# Redesigning a nanobody against a Bacillaceae general stress protein

The target, a general stress protein from Bacillaceae: MKQIHSIEEFNSILEEKSPAFLLKHSTTCPVSQAAYEEYESFTSSNSSVPAYFLTVQDARPVSNHVAEEYHIKHESPQAILFLNKDVVWHASHWKITEDSLAKAVSENS

The starting nanobody, numbered sequentially along its chain: QLQLVESGGGLVQAGGSMRLSCAASRNVPFIYMGWHRQAPGKQRELVAKILRGRISYADSVKGRFTISRDNTKNTVYLQMNSLKVEDTAVYYCAAAAESDPEGYWGQGTQVTVSS

This is the structural model for those sequences.
């Protein structure tokens, strides 16, 4: 999985990839660290959907842009599945698991 | 206010062992308990976790470290064997309950492995 830092990178991903995952990660939150490990484990075993992440501390403008543009309350951690430039699934906090990520792909792709 | 208190850190020679403990100040049903570490100039990384009863480890510690918990005391342990200089870091306890999904960090305990 690959870290993004800018709105331009985010927009490019949605233009070039469908479906795609984004994780909003907070490096100061233990629940976010646990979710990051679930996300990394899932994406390393399942390369069918490109996976990206941002850290809120590094990329707050991107995090805010996603919340505003797609009308999703910002939470951290938060995993989002995009399909054809639209949000088709999202989950936050302890709901981000290998199982929930796998279900999101199977139900929305 | 819930607090996590780590103990057991210190100085140890390479090849040695050390056990860390982390106790919660209140008895709450945590769904997540884990150990993270931060070496100087590095980002904090996961070492070991128990999430809803499932245990997992970072690759760098598999076979050397063991996480366990005592649910009756809301305590989590990290047994560290075959310690290496690379294991030198501040070790942080972390826990989260379903009712408070942001979770809690401990204040950290220093582990120093000398050659």
């Amino acid at each position: 999985m690959k870290q993004i830092h800018s709105i331009e990178e985010f927009n490019s991903i949605l233009e070039e990839k469908s479906p795609a995952f984004l994780l909003k990660h907070s490096t100061t939150c233990p629940v976010s660290q646990a979710a990051y490990e679930e996300y990394e484990s899932f994406t390393s075993s399942n390369s069918s959907v490109p996976a990206y992440f941002l850290t809120v501390q590094d990329a707050r403008p991107v995090s805010n842009h996603v919340a505003e543009e797609y009308h999703i309350k910002h939470e951290s951690p938060q995993a989002i599945l995009f399909l054809n430039k639209d949000v088709v699934w999202h989950a936050s906090h302890w709901k981000i698991t290998e199982d929930s990520l796998a279900k999101a792909v199977s139900e929305n792709s | 206010q819930l607090q996590l208190v780590e103990s057991g850190g210190g100085l140890v020679q390479a090849g040695g062992s050390m056990r860390l403990s982390c106790a919660a100040s209140r008895n709450v049903p945590f769904i997540y308990m884990g150990w993270h570490r931060q070496a100087p100039g590095k980002q904090r990384e996961l070492v070991a976790k128990i999430l809803r009863g499932r245990i997992s480890y970072a690759d760098s510690v598999k076979g050397r470290f063991t996480i366990s918990r005592d649910n009756t005391k809301n305590t989590v342990y990290l047994q560290m064997n075959s310690l290496k200089v690379e294991d030198t870091a501040v070790y942080y306890c972390a826990a989260a309950a379903e009712s408070d999904p942001e979770g809690y960090w401990g204040q950290g305990t220093q582990v120093t492995v000398s050659s």

Nothing here has been measured: the structures and the outcomes are all computed predictions.

## Step 1: E to Y at position 102

If we swap in Y at position 102, does the binder hold the target any differently?

Result: Not really; predicted binding is about the same. In the binder's CDR3 loop, E102 only grazes target C29, P30 and V31. Tyrosine rests against C29 and forms a hydrogen bond with V31, though that bond joins the backbones and needs no particular side chain. The starting sequence remains the working design.

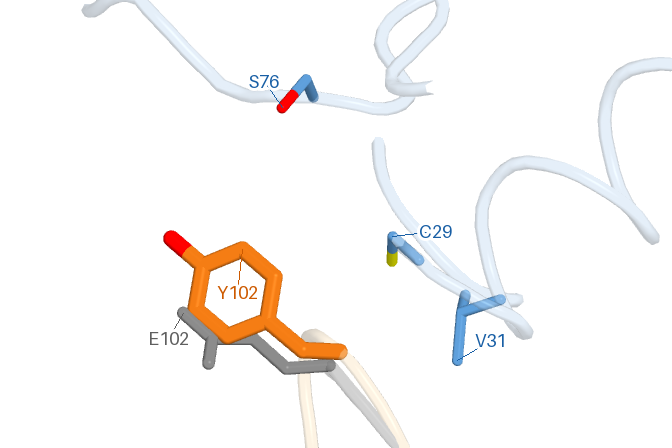
E to Y at position 102, with the old side chain gray, the new one orange, and target C29, V31 and S76 blue. The close-ups each come from a single predicted structure, whose polar contacts are dashed; the text goes by what most predictions agree on, which may be fewer bonds.

## Step 2: P to T at position 101, Y to I at 104

Before this pair goes on the order sheet, does it hurt binding?

Result: No, it is predicted to help, and both CDR3 changes are kept. Binder P101 lies against target H93 and W94, while threonine keeps only H93. Position 104 skims target P30 either way.

Target W94 switches partners, leaving binder R52 and E98 for Y32, A96 and a backbone hydrogen bond from D100. Removing the rigid proline may let the loop resettle, but neither change is tested alone.

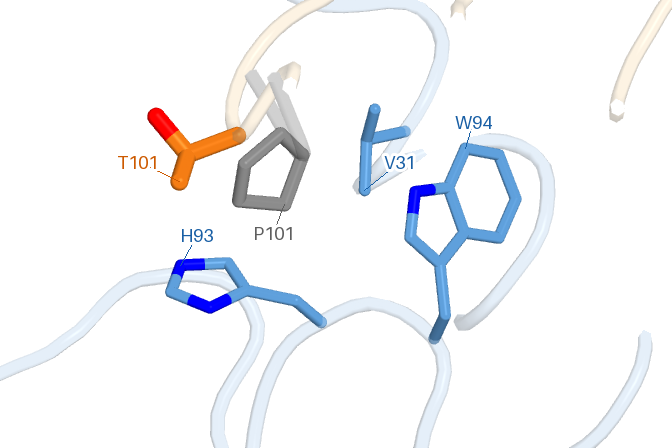
P to T at position 101, beside target V31, H93 and W94.

## Step 3: K to L at position 49, A to M at 96, T to H at 101

After these changes, does the binder attach better than before?

Result: No, it is predicted to attach far less well, and the changes are dropped. In the working design, K49 in CDR2 forms a salt bridge with target E38 and a hydrogen bond to the backbone of A34. Binder A96 and T101 touch target W94 and H93, respectively. The variant cannot be placed reliably, so lost charge pairing and crowding by larger side chains are only possible explanations.

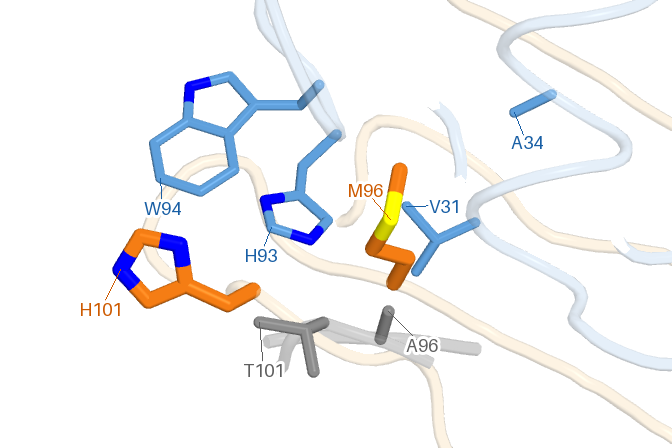
T to H at position 101 and A to M at 96, with target V31, A34, H93 and W94.

## Step 4: Y to S at position 57, T to Y at 101, G to S at 103

Should we expect this trio to boost binding?

Result: No, expect a decline; the working design stays. Beforehand, binder Y57 in CDR2 has no lasting target contact, T101 meets target H93, and G103 brushes target P30 and V31. The variant has no dependable modelled position. Serine might restrict a turn that glycine allows, but the three effects cannot be separated here.

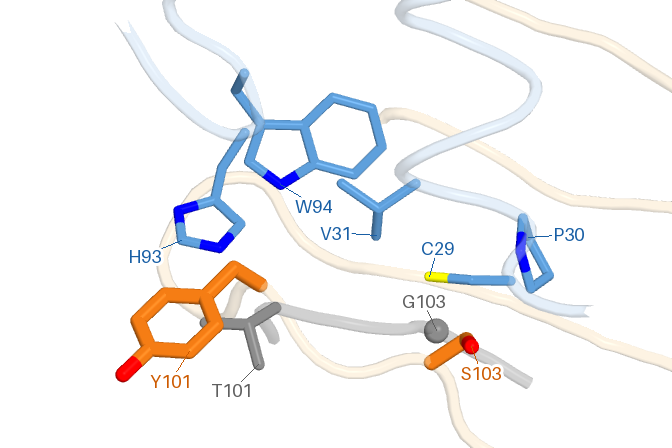
T to Y at position 101 and G to S at 103, with target C29, P30, V31, H93 and W94.

## Step 5: T to Y at position 101

Which way, if any, does binding move with this change alone?

Result: Upward; predicted binding improves, and Y101 is kept. Like threonine, tyrosine sits against target H93, and its ring may offer the histidine a broader surface. Binder E102 loses its packing against target C29. The decline in step 4 therefore seems to involve one or both serines, alone or in combination with the tyrosine.

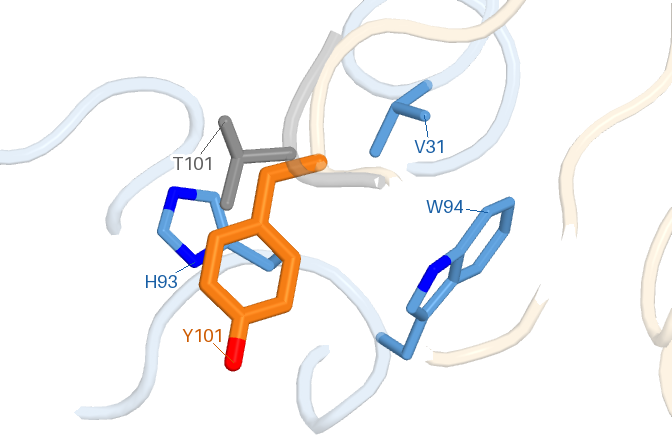
T to Y at position 101, beside target V31, H93 and W94.

## Step 6: R to V at position 52, E to I at 102

With these two hydrophobic residues swapped in, does the binder's hold change?

Result: Not really; the computed hold is much as before, and neither is kept. In CDR2, valine gives up R52's faint touch on target W94. Binder I102 retains the backbone hydrogen bond with target V31 and adds contact with C29. Meanwhile, binder W105 leaves that cysteine and K49 loses its bond to target A34, so gains and losses may cancel.

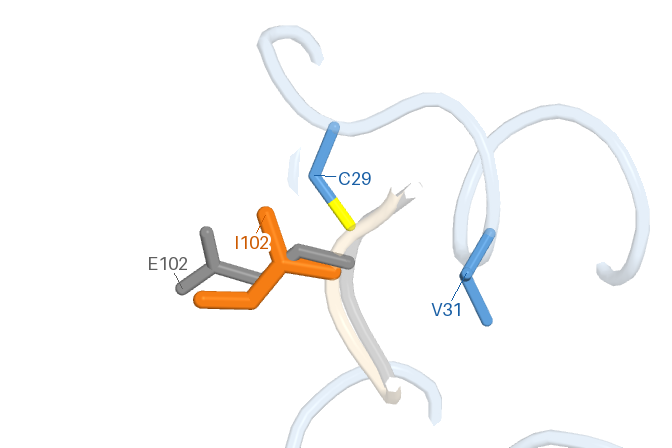
E to I at position 102, beside target C29 and V31.

## Step 7: R to L at position 52

Before we order the leucine variant, does it harm binding?

Result: No, the prediction is essentially neutral, so R52 stays. Leucine, like valine, finds no stable contact where arginine grazes target W94. Again, binder K49 loses its bond to target A34, and binder W105 leaves target C29. In this arrangement, position 52 seems to contribute little.

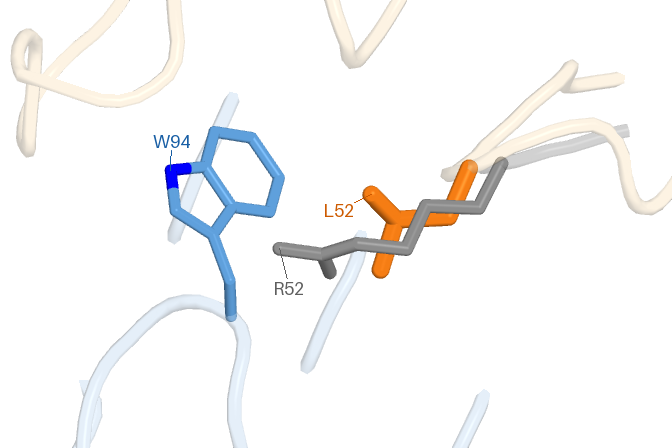
R to L at position 52, with target W94.

## Step 8: I to P at position 31

Does the binder attach better with proline here in CDR1?

Result: No, modelled attachment is far worse, and the change is set aside. Binder I31 leans on target W94, a natural pairing of a hydrophobic side chain with an aromatic ring. The proline variant yields no trustworthy arrangement. Proline restricts the backbone, which this version of the binder may accommodate poorly.

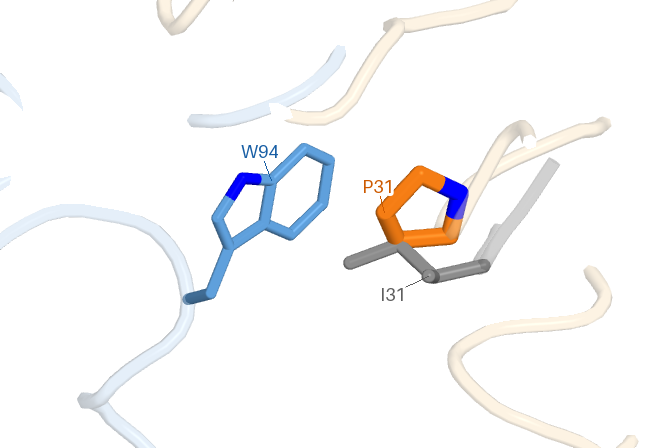
I to P at position 31, with target W94.

## Step 9: I to P at position 31, R to L at 52, Y to T at 101

Should we expect a boost from making these three changes together?

Result: Yes, a boost is predicted, and all three enter the working design. Binder P31 keeps isoleucine's contact with target W94, and L52 now settles against that ring too. Binder T101 stays on target H93 and adds a backbone hydrogen bond to it.

Elsewhere, binder L51 gains target E38 and T97, and binder E102 regains target C29. Binder Y32 and A96 leave the tryptophan, and K49 loses its bond to target A34.

Taken singly, P31 is much worse, L52 is neutral, and T101 trails tyrosine. Together they appear to support a different fit around target W94, so a change's value can depend on what accompanies it.

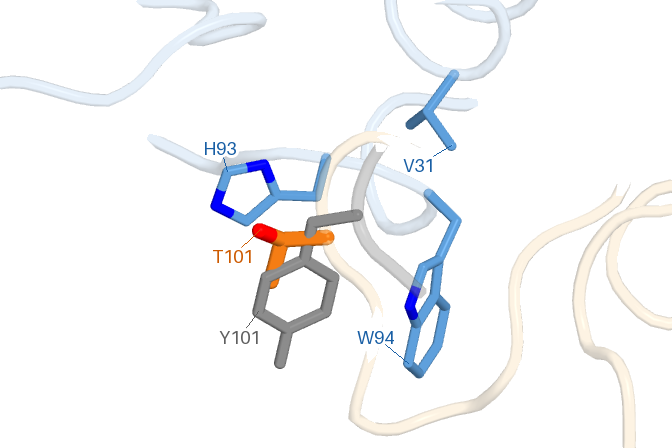
Y to T at position 101, beside target V31, H93 and W94.

## Step 10: D to L at position 100

In which direction, if any, does this CDR3 change shift binding?

Result: Upward; computed binding improves, and L100 is carried forward. Binder D100 only brushes target W94, and leucine has no consistent target contact. The contacts do not explain the gain.

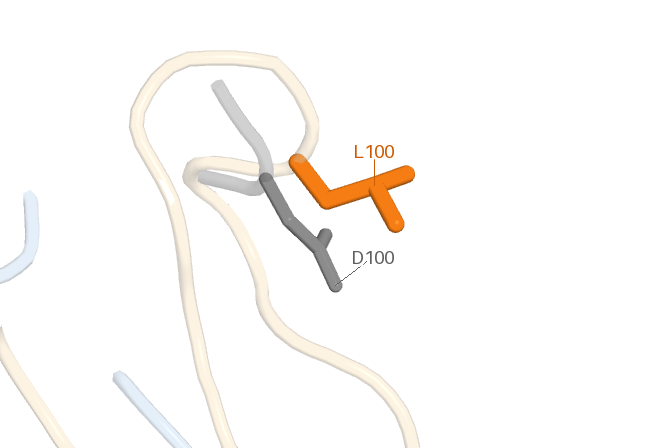
D to L at position 100, with no target residue close enough to be drawn.

## Step 11: L to R at position 52

If we swap arginine back in, does the binder hold on any differently?

Result: Yes, it is predicted to lose much of its hold, so L52 stays. Arginine trades leucine's contact with target W94 for a salt bridge with E38. Among other shifts, binder K49 stops packing against target A34 and E38, while binder A96 and E98 move onto the tryptophan.

The same two residues are interchangeable in step 7. Leucine probably matters now because it reaches target W94, and the new salt bridge does not compensate.

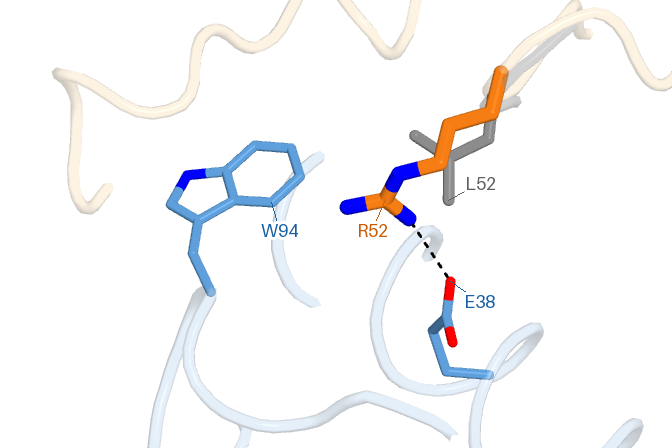
L to R at position 52, with target E38 and W94 and the old binder laid onto the new pose.

## Step 12: L to V at position 51

Before valine goes on the order sheet, does it cost any binding?

Result: Yes, predicted binding suffers badly, and L51 is retained. This CDR2 leucine spans target E38, W94 and T97, whereas valine reaches only W94. Binder K49 also loses contact with target A34, and binder A96 and E98 again shift onto the tryptophan. Valine is hydrophobic too but a carbon shorter, which suggests that reach matters here.

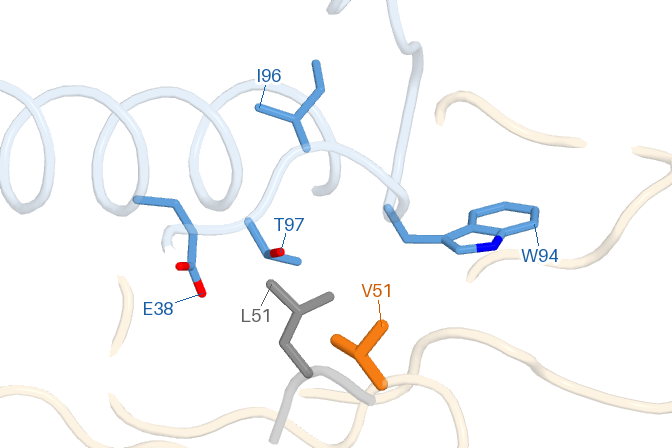
L to V at position 51, with target E38, W94, I96 and T97.

## Step 13: Y to K at position 32, R to Q at 54

Does this pair leave the binder better attached?

Result: No, it is expected to attach far less well, and both changes are dropped. Binder Y32 in CDR1 rests on target A34, while R54 in CDR2 forms salt bridges with target E38 and E98. The variant's placement is too uncertain to read contacts from. Lysine lacks the ring and glutamine lacks the charge, so either loss could be responsible.

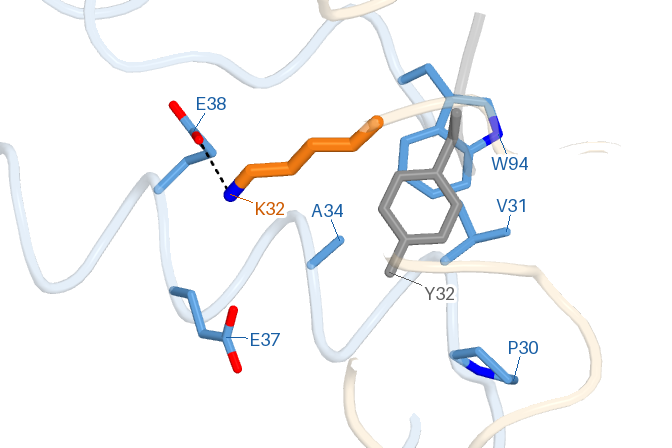
Y to K at position 32, with target P30, V31, A34, E37, E38 and W94.

## Step 14: R to Y at position 54, T to Y at 101, E to Y at 102

Should three tyrosines be expected to boost binding?

Result: No, expect a decline; none is kept. Binder Y54 loses arginine's salt bridges to target E38 and E98 and finds no lasting replacement. Binder Y101 touches target H93 without threonine's hydrogen bond, and position 102 moves from target C29 to H93.

Earlier designs tolerate tyrosine at 101 or 102, making the lost charge a plausible cause, though the surroundings have since changed.

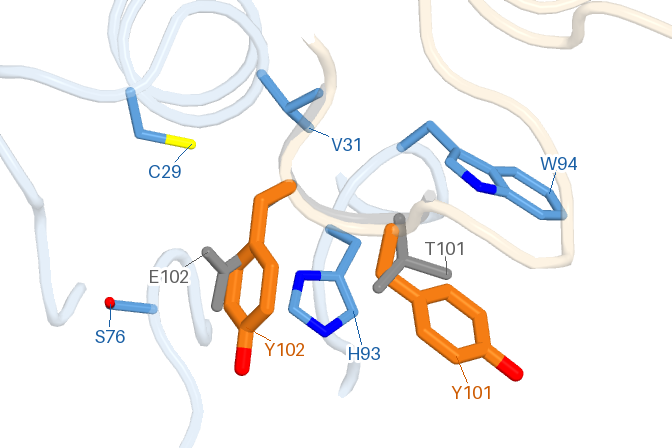
E to Y at position 102 and T to Y at 101, with target C29, V31, S76, H93 and W94.

## Step 15: P to V at position 31, A to G at 97, I to Y at 104

Which way, if any, does binding go for this variant?

Result: Downward; modelled binding deteriorates sharply, and the working design stands. Before and after, binder position 31 lies against target W94, position 97 grazes that ring, and position 104 skims target P30. These contacts do not explain the drop. Losing proline and gaining glycine might make the loops too flexible.

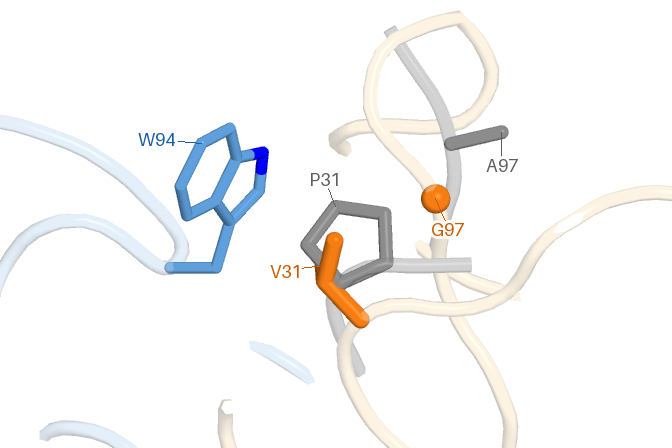
P to V at position 31 and A to G at 97, with target W94.

## Step 16: P to D at position 29, L to R at 52, I to Y at 104

If we swap in these three, is the binder's hold any different?

Result: Yes, its predicted hold is far weaker, and the changes are discarded. In the working design, P29 in CDR1 has no regular target contact, L52 meets target W94, and I104 brushes target P30. No reliable pose emerges for the variant. Arginine at 52 is very damaging alone in step 11 and could account for this, leaving the other two changes unresolved.

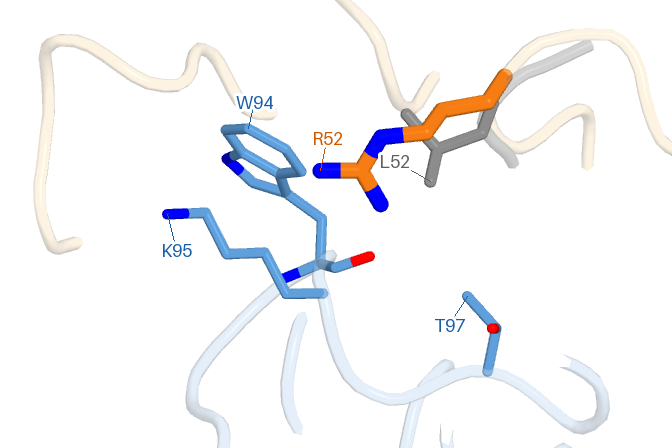
L to R at position 52, with target W94, K95 and T97 and the variant laid onto the earlier design's pose.

## What this target wants from a binder

The best design overall comes from step 10: QLQLVESGGGLVQAGGSMRLSCAASRNVPFPYMGWHRQAPGKQRELVAKILLGRISYADSVKGRFTISRDNTKNTVYLQMNSLKVEDTAVYYCAAAAESLTEGIWGQGTQVTVSS

It carries I to P at position 31, R to L at 52, D to L at 100, P to T at 101 and Y to I at 104. Its predicted binding is far better than the start's, and its interface is modelled with confidence.

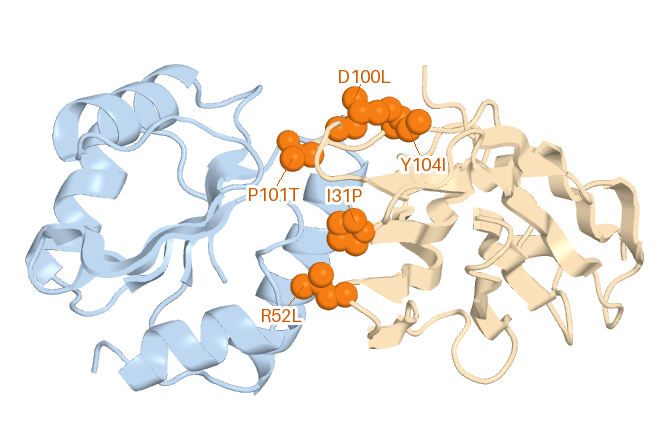
The final complex, with the target pale blue, the binder pale orange, and side chains that differ from the start as orange spheres.

The predictions favor hydrophobic side chains around target W94, supplied by binder P31, L51 and L52. Leucine at 51 also reaches target E38 and T97. Proline at 31 is favored only in the company of L52 and T101, whose threonine touches and hydrogen-bonds to target H93.

They also favor positive charges facing the target's glutamates: binder K49 pairs with target E37 and E38, and binder R54 with target E38 and E98. Every variant removing either charge fares worse, although each carries other changes too.

Binder Y32 covers target A34, while binder H36, L46, A94 and W105, none of them varied, line target T28, P30, Q33 and E37. Binder position 102 appears tolerant, and L100 helps without a clear contact.

In the final design, the predictions argue against shortening L51, restoring arginine at 52, or neutralizing K49 or R54. They also suggest caution about loosening the loops around target W94.